# Mutations in a minibinder against a polyketide cyclase

The target is a polyketide cyclase from *Pseudonocardia*.

Target sequence: MELTVPVDVNVPADVLWEVVSDLEGQSDWMLGTTVEITAGDGRSVGTELRAVTGVGPLGVADTMRVTEWTEPPAGATGERRIVVTHTGTVIRGDGVFVVVELGPARSRFLWTELLDLPLGALGRFGWPLVRPAFRAGVAHSLRGMAERTEDRYRSGR

Starting binder sequence: SREELLRILRFLIRILSDEVRFLEYNPDEEFAEEDRAILRPMIRVLRRAEGDVEAGRPLSPFDAAAVALISFAPGVQDEEDVERQ

Predicted complex (target, then binder):
């Protein structure tokens, strides 16, 4: 099962990449999510993450490991892609971050979740009902991130 | 609190309404019609709940349960989420 949510951002691709590749910084723009680096340097394959959805001790924890990190050398063009693989027992599959250059000051972030939903009624019959609201929350988060990124870029230019 | 509940309801209505609007302007998006058909009833329940809370009326048990479930799906769990956005 796959969900991809795009957002176009009026900044250069390397500016957008700096924002979305800051994995702990996802806590600042993704609704209901706190991300912590639990092992590794936070910027390479083997980095381990813990994401918590919800409030403190009542939150649901999910663990992940960075399994791909591709980026061009500084100042170059090229592929920008991060893959995280869920390592917990409840949530399985991959999260994929991609940044695409659309022009010198225009880029696109693609937020993808490739989920293996648990077997059972809620996984198979519930997903079509939950998907639209889940997508709406992600889309809102990405638009907020895009606006803040554009504002900072314009102010620093 | 009543004020906190109103803030959450209004935020949820805005998020889901923005998605319906996006899908209306982008009908070729995968699941665009199906997702709109699901989102519109959710918005109606949220607007009914908002009206009841504004008027000081209690929410029906159905509406209270529906609001709780709807708030969980997009990940809006507390006032901090609303204030960040």
């Amino acid at each position: 099962m796959e969900l991809t949510v795009p957002v176009d951002v009026n900044v250069p691709a390397d500016v957008l990449w700096e924002v979305v590749s800051d994995l702990e910084g996802q806590s600042d723009w993704m609704l209901g999510t706190t991300v912590e680096i639990t092992a590794g340097d936070g910027r390479s394959v083997g980095t381990e993450l813990r994401a918590v959805t919800g409030v403190g001790p009542l939150g649901v924890a999910d663990t992940m490991r960075v399994t791909e990190w591709t980026e061009p050398p500084a100042g170059a063009t090229g592929e920008r892609r991060i893959v995280v693989t869920h390592t917990g027992t409840v949530i399985r599959g991959d999260g994929v971050f991609v940044v695409v250059e659309l022009g010198p000051a225009r880029s696109r972030f693609l937020w993808t979740e490739l989920l293996d939903l648990p077997l059972g009624a809620l996984g198979r019959f519930g997903w079509p009902l939950v998907r639209p609201a889940f997508r709406a929350g992600v889309a809102h988060s990405l638009r907020g991130m895009a606006e803040r990124t554009e504002d900072r870029y314009r102010s620093g230019r | 609190s009543r004020e906190e509940l109103l803030r959450i309801l209004r935020f949820l209505i805005r998020i889901l309404s923005d998605e319906v609007r996006f899908l209306e302007y982008n009908p070729d998006e995968e699941f665009a019609e199906e997702d709109r058909a699901i989102l519109r009833p959710m918005i109606r329940v949220l607007r009914r709940a908002e009206g009841d809370v504004e008027a000081g009326r209690p929410l029906s048990p159905f509406d209270a349960a529906a609001v709780a479930l709807i708030s969980f799906a997009p990940g809006v769990q507390d006032e901090e989420d609303v204030e960040r956005q």

All structures and binding effects described here are computed predictions, not measurements.

## Pro74→Ile

Binder Pro74, in helix 3, rests against target Ala133. Replacing it with isoleucine is predicted to strengthen binding, and this candidate becomes the baseline. Ile74 meets the same alanine, so the benefit may lie in the backbone: proline lacks the amide hydrogen used in helical hydrogen bonding, and isoleucine restores it.

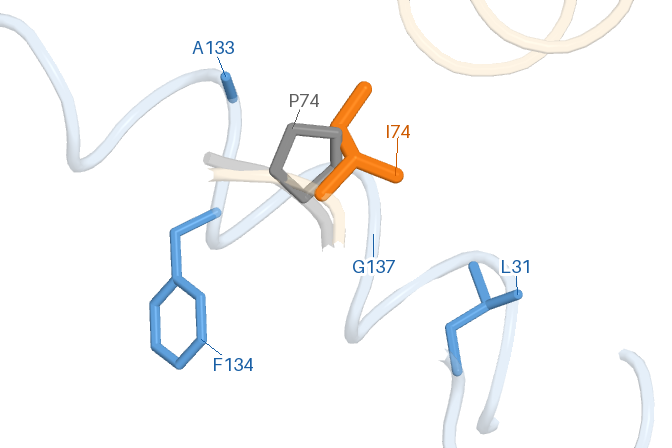
Pro74→Ile near target Leu31, Ala133, Phe134 and Gly137, with the old side chain gray, the new one orange and target residues blue. Only one of the repeated predictions is pictured each time, with dashes for its possible hydrogen bonds; a bond that most other predictions lack is treated as absent in the text.

## Ala49→Ser

Ala49, in binder helix 2, has no lasting contact with the target. With serine there, predicted binding is unchanged, and the baseline stands. The added hydroxyl finds no target partner either.

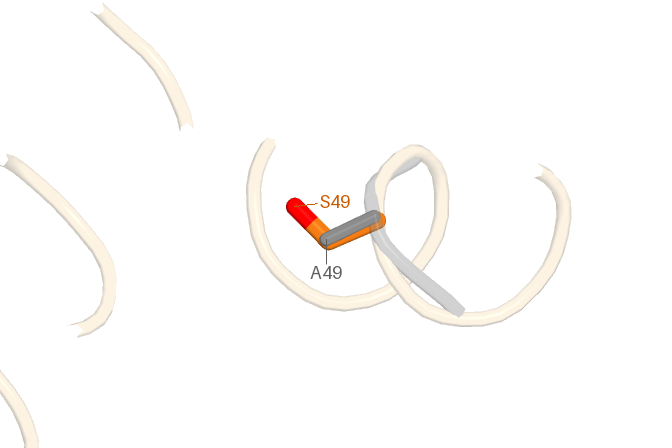
Ala49→Ser, with no target residue near enough to draw.

## Leu69→Arg

Leu69, in binder helix 3, only grazes target Val130. The arginine candidate comes out level in the prediction and is set aside. Arg69 makes no steady contact, while binder Gln85 gains packing against target His140; neither shift appears to matter much.

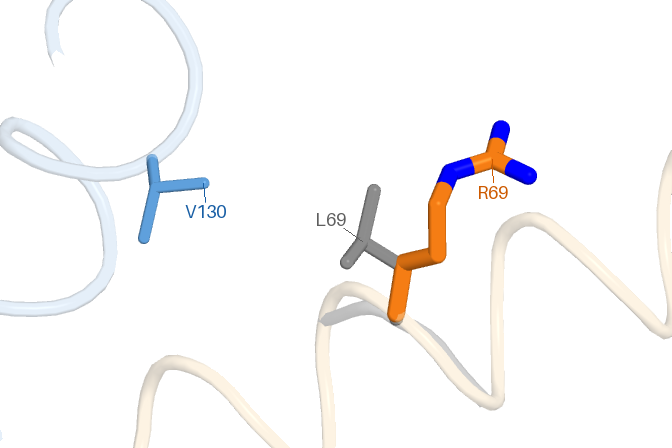
Leu69→Arg beside target Val130.

## Glu30→Leu + Met42→Arg + Val76→Ala

Binder Met42, in helix 2, lies against target Ala133, while loop residues Glu30 and Val76 brush target Arg131 and Leu31, respectively. Together the mutations are predicted to weaken binding greatly, and none is kept.

Leu30 and Ala76 lose touch with the target, and Arg42 just reaches its Leu129. A charge beside this nonpolar patch is a plausible cause, although the loop mutations may share the blame.

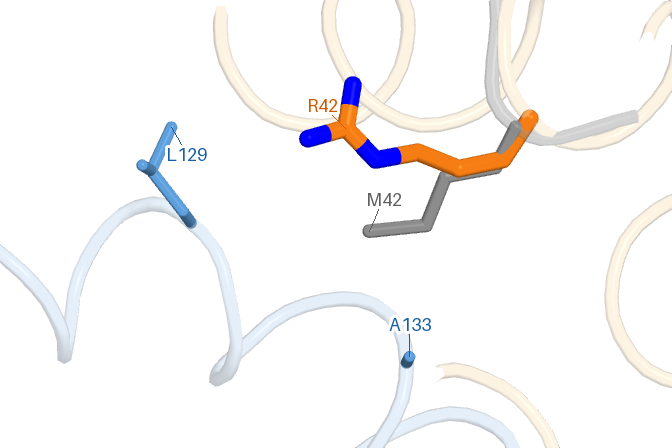
Met42→Arg near target Leu129 and Ala133.

## Phe72→Leu + Ile74→Thr + Glu80→Arg

Of these binder residues, only Ile74 steadily touches the target, at Ala133; Phe72 in helix 3 and Glu80 in helix 4 do not. Predicted binding is improved, and all three mutations enter the baseline.

Thr74, branched at its β-carbon like isoleucine, stays against Ala133. Leu72 remains out of contact, and Arg80 skims target Val55. These small differences do not explain the gain, which cannot be assigned to any one mutation.

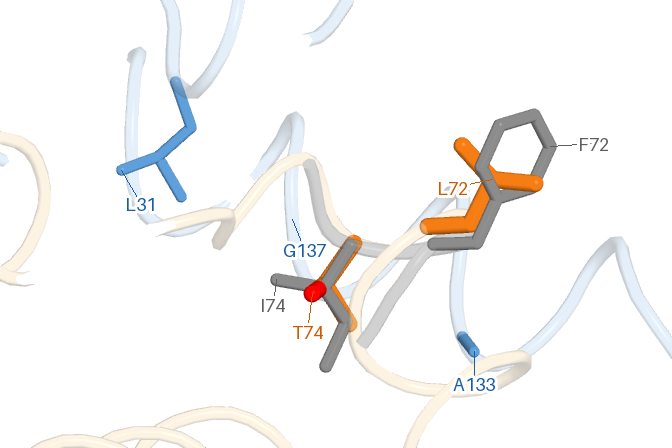
Ile74→Thr and Phe72→Leu, with target Leu31, Ala133 and Gly137.

## Ile15→Val + Ile38→Thr + Gln77→Gly

Binder Ile15, in helix 1, contacts target Ala136 and His140; Ile38, in helix 2, contacts target Leu129 and Pro132; and loop residue Gln77 leans on target Gly54. This candidate comes out behind in the prediction and is dropped.

Val15 and Thr38 keep their partners, Gly77 only grazes target Val55, and binder Ala73 loses its contact with target Ala133. The smaller side chains probably cover less nonpolar surface, and glycine may loosen the loop.

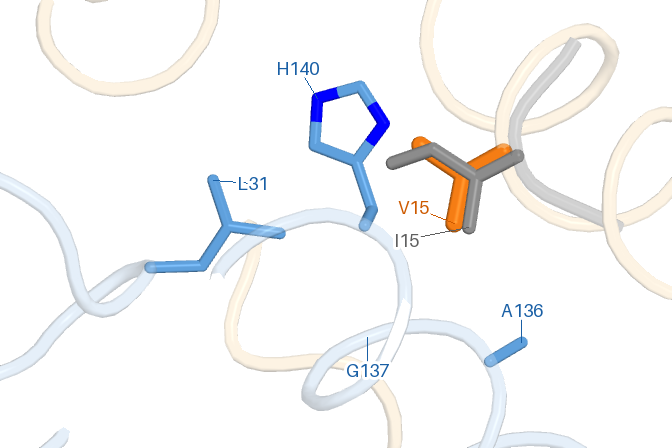
Ile15→Val among target Leu31, Ala136, Gly137 and His140.

## Phe31→Asn

Phe31, in a binder loop, packs against target Arg131. Asparagine brings neither a predicted gain nor a loss, so phenylalanine stays. Asn31 hardly reaches Arg131, while a backbone hydrogen bond appears between binder Arg84 and target Arg148. Either the ring contributes little or the new bond offsets its removal.

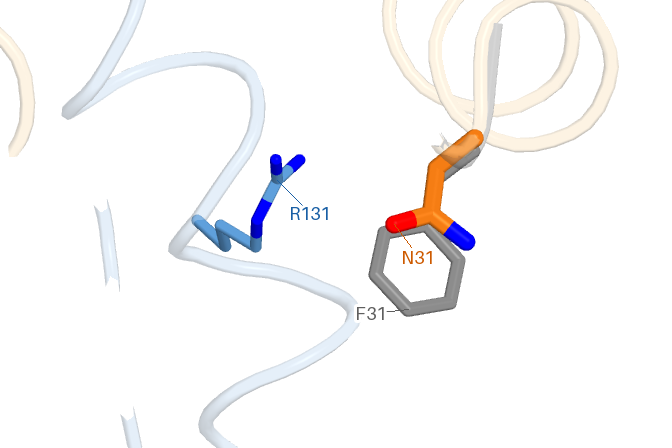
Phe31→Asn beside target Arg131.

## Phe22→Tyr

Phe22, in binder helix 1, makes glancing contact with target Arg135. Tyrosine leaves predicted binding about the same and is not adopted. Its contact is equally light, suggesting a peripheral position where a hydroxyl adds little.

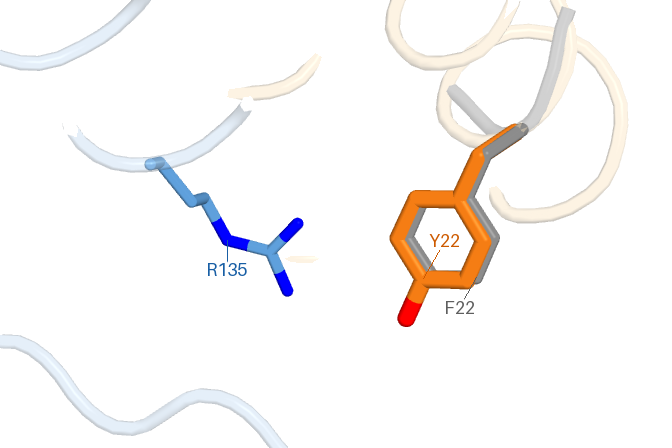
Phe22→Tyr beside target Arg135.

## Ile15→Val + Ile38→Thr + Gln85→Asn

In the baseline, Ile15 sits against target Ala136 and His140, and Ile38 against target Leu129 and Pro132. The binder's terminal Gln85 both packs against His140 and hydrogen-bonds to it. The combination is predicted to destabilize the complex and is discarded.

Val15 and Thr38 retain their neighbors, Asn85 keeps the packing without the hydrogen bond, and binder Ala73 again parts from target Ala133. Two predicted losses now share Ile15→Val + Ile38→Thr, which implicates that pair without distinguishing its members.

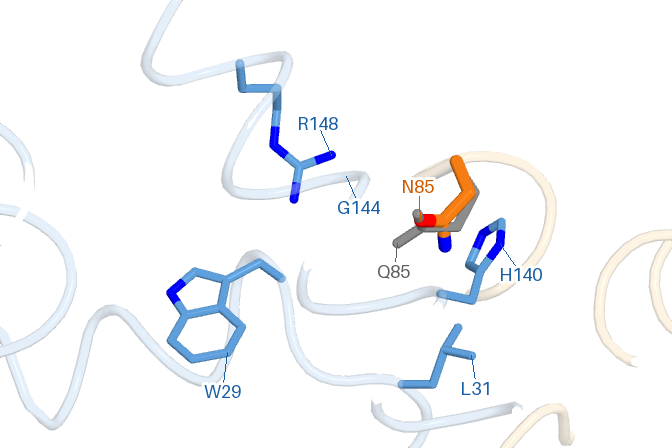
Gln85→Asn with target Trp29, Leu31, His140, Gly144 and Arg148.

## Met42→Phe

Here binder Met42, the helix 2 neighbor of target Ala133, is mutated alone. Predicted binding is unchanged, and methionine remains. Phe42 gives up Ala133 and lightly touches target Leu129, just as Arg42 did. The large predicted loss in the Arg42 candidate therefore more likely reflects the charge or the accompanying mutations than the missing contact.

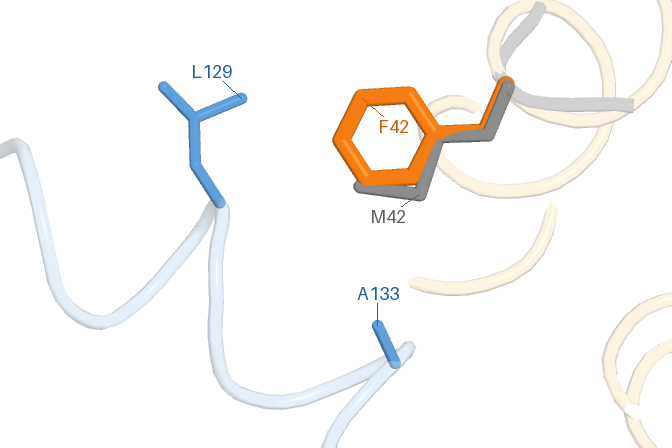
Met42→Phe near target Leu129 and Ala133.

## Phe22→Tyr + Phe31→Asn + Gln85→Asn

Binder Phe22 brushes target Arg135, Phe31 rests on target Arg131, and Gln85 packs and hydrogen-bonds with target His140. The prediction puts this candidate level with the baseline, which is retained.

Tyr22 and Asn31 touch their arginines only lightly, and Asn85 this time preserves both interactions with His140. Its tolerance here adds to the suspicion that replacing the two isoleucines was the costly step earlier.

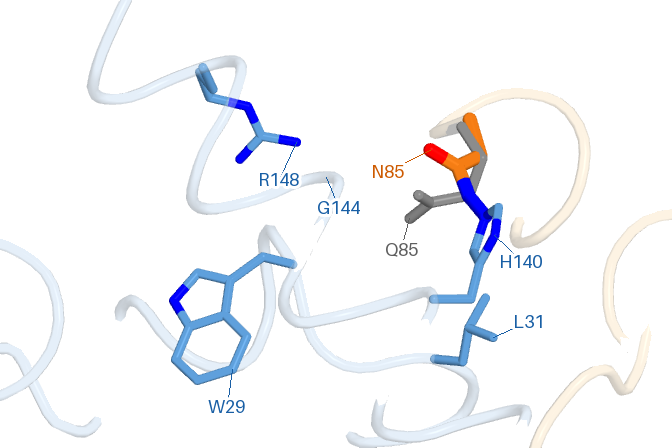
Gln85→Asn near target His140, with Trp29, Leu31, Gly144 and Arg148 also drawn.

## Phe11→Leu + Thr74→Val + Gln85→Asn

Phe11, in binder helix 1, spans target Leu31 and His140. Binder Thr74 meets target Ala133, and Gln85 engages the same histidine as Phe11. The mutations have no clear effect on predicted binding and are not carried forward.

Leu11 keeps only a faint contact with His140, whereas Val74 and Asn85 preserve the existing interactions. Binder Arg84 gains packing against target Asp28, which may compensate. Binder Ala73 separates from Ala133, so that contact alone seems dispensable.

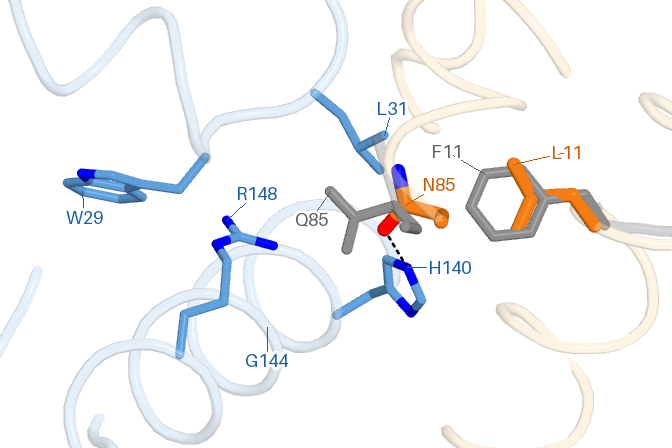
Gln85→Asn and Phe11→Leu, with target Trp29, Leu31, His140, Gly144 and Arg148.

## Phe11→Gln + Asp18→Trp + Gly75→Gln

In binder helix 1, Phe11 covers target Leu31 and His140, and Asp18 forms a salt bridge with target Arg143. Binder loop residue Gly75 hydrogen-bonds to target Gly32, backbone to backbone. Predicted binding is reduced, and the baseline stands.

Gln11 hydrogen-bonds to His140, Trp18 lies against Arg143, and Gln75 contacts target Leu31 and Thr53 while hydrogen-bonding to Thr33. These contacts apparently fail to repay the loss of the aromatic packing, salt bridge and backbone bond. Binder Ala73 and Gln77 also lose their packing, and no single cause can be isolated.

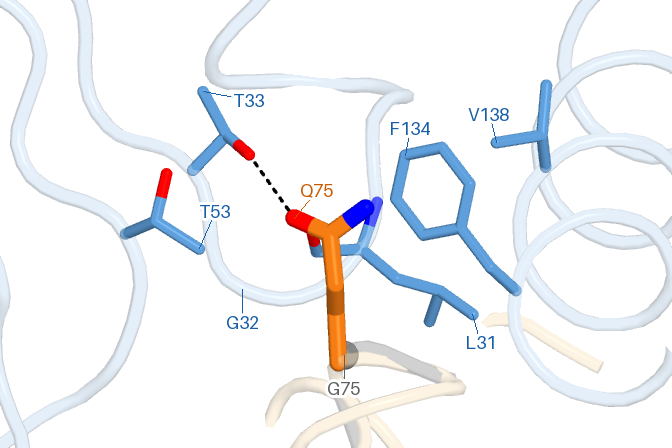
Gly75→Gln among target Leu31, Gly32, Thr33 and Thr53.

## Ala73→Leu

Ala73, in binder helix 3, sits against target Ala133. Leucine is predicted to leave the stability of the complex about the same, and alanine is kept. Leu73 reaches target Val130 as well as Ala133, showing that added nonpolar contact need not bring a predicted gain.

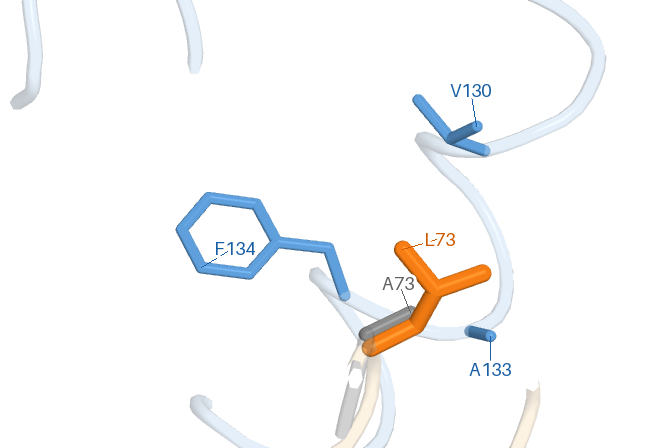
Ala73→Leu near target Val130, Ala133 and Phe134.

## Asp18→Tyr + Glu34→Tyr + Ala73→Trp

Binder Asp18 pairs with target Arg143, Ala73 touches target Ala133, and Glu34, in helix 2, has no steady target partner. The predicted loss is large, and the candidate is dropped.

No reliable bound arrangement emerges, so new contacts cannot be assigned. Tyr18 cannot form the salt bridge, and tryptophan may be too bulky where leucine fits, but both explanations remain conjecture.

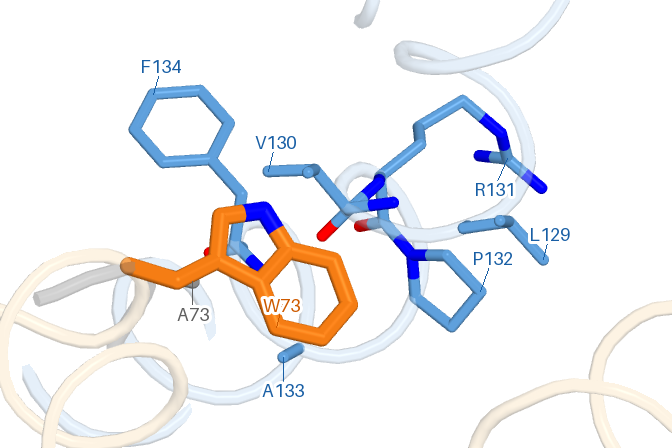
Ala73→Trp laid onto the baseline's pose, beside target residues Leu129 through Phe134.

## Ile38→Gln + Ala73→Val + Gln85→Thr

Binder Ile38 lies against target Leu129 and Pro132, Ala73 against target Ala133, and Gln85 against its hydrogen-bond partner, target His140. The candidate comes out far behind in the prediction and is not kept.

Gln38 retains only Pro132, and Thr85 disengages from the target. Val73 extends to target Val130 and Phe134 while keeping Ala133. A polar residue at 38 and the missing His140 interactions are plausible costs, though valine's poor fit to helices may contribute.

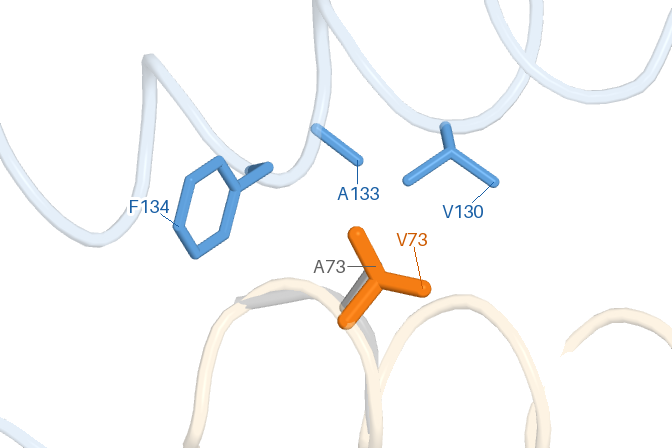
Ala73→Val near target Val130, Ala133 and Phe134.

## The resulting design and what the predictions favor

The best design comes from Pro74→Ile followed by Phe72→Leu + Ile74→Thr + Glu80→Arg. Its interface is modeled with confidence, and its predicted binding is improved over the start.

Final binder sequence: SREELLRILRFLIRILSDEVRFLEYNPDEEFAEEDRAILRPMIRVLRRAEGDVEAGRPLSPFDAAAVALISLATGVQDERDVERQ

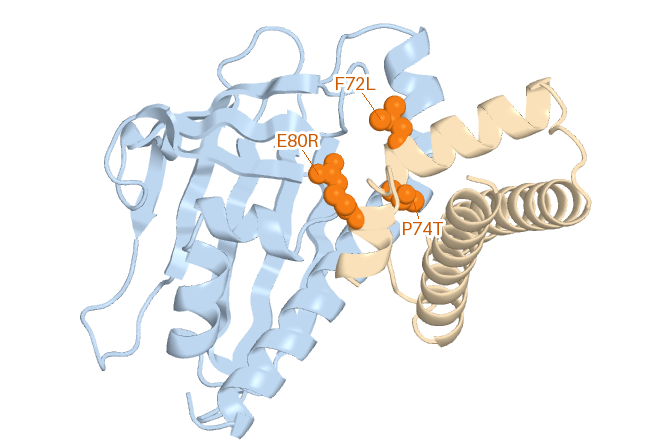
The whole final complex, with the target pale blue, the binder pale orange and the side chains from Phe72→Leu + Pro74→Thr + Glu80→Arg as orange spheres.

The predictions favor a binder that lays nonpolar side chains along the target helix from Leu129 to His140. Binder Phe11, Ile15, Leu16, Ile38, Leu39 and Met42 supply this surface. Isoleucine looks preferable at 15 and 38, since every candidate that shrinks them or makes 38 polar falls behind, though neither is tested alone. Phenylalanine is tolerated at 42, as is leucine at 11 in combination.

Around this surface, acidic binder residues meet target arginines: Asp18 pairs with Arg143, Glu19 and Glu29 with Arg135, and Asp35 with Arg131. Only Asp18 is varied, and both combinations removing it bring predicted losses. Binder Gly75, Val76, Gln77 and Asp81 hold the target loops at Leu31, Gly32 and Gly54, and an amide side chain at binder position 85 suits target His140.

At binder position 74, the predictions favor isoleucine over proline, with threonine and valine also accommodated; at 73, alanine or leucine serves. They argue against combinations that put a charge at 42, tryptophan at 73, or a bulky residue in place of Gly75, and against trading established interactions for new contacts.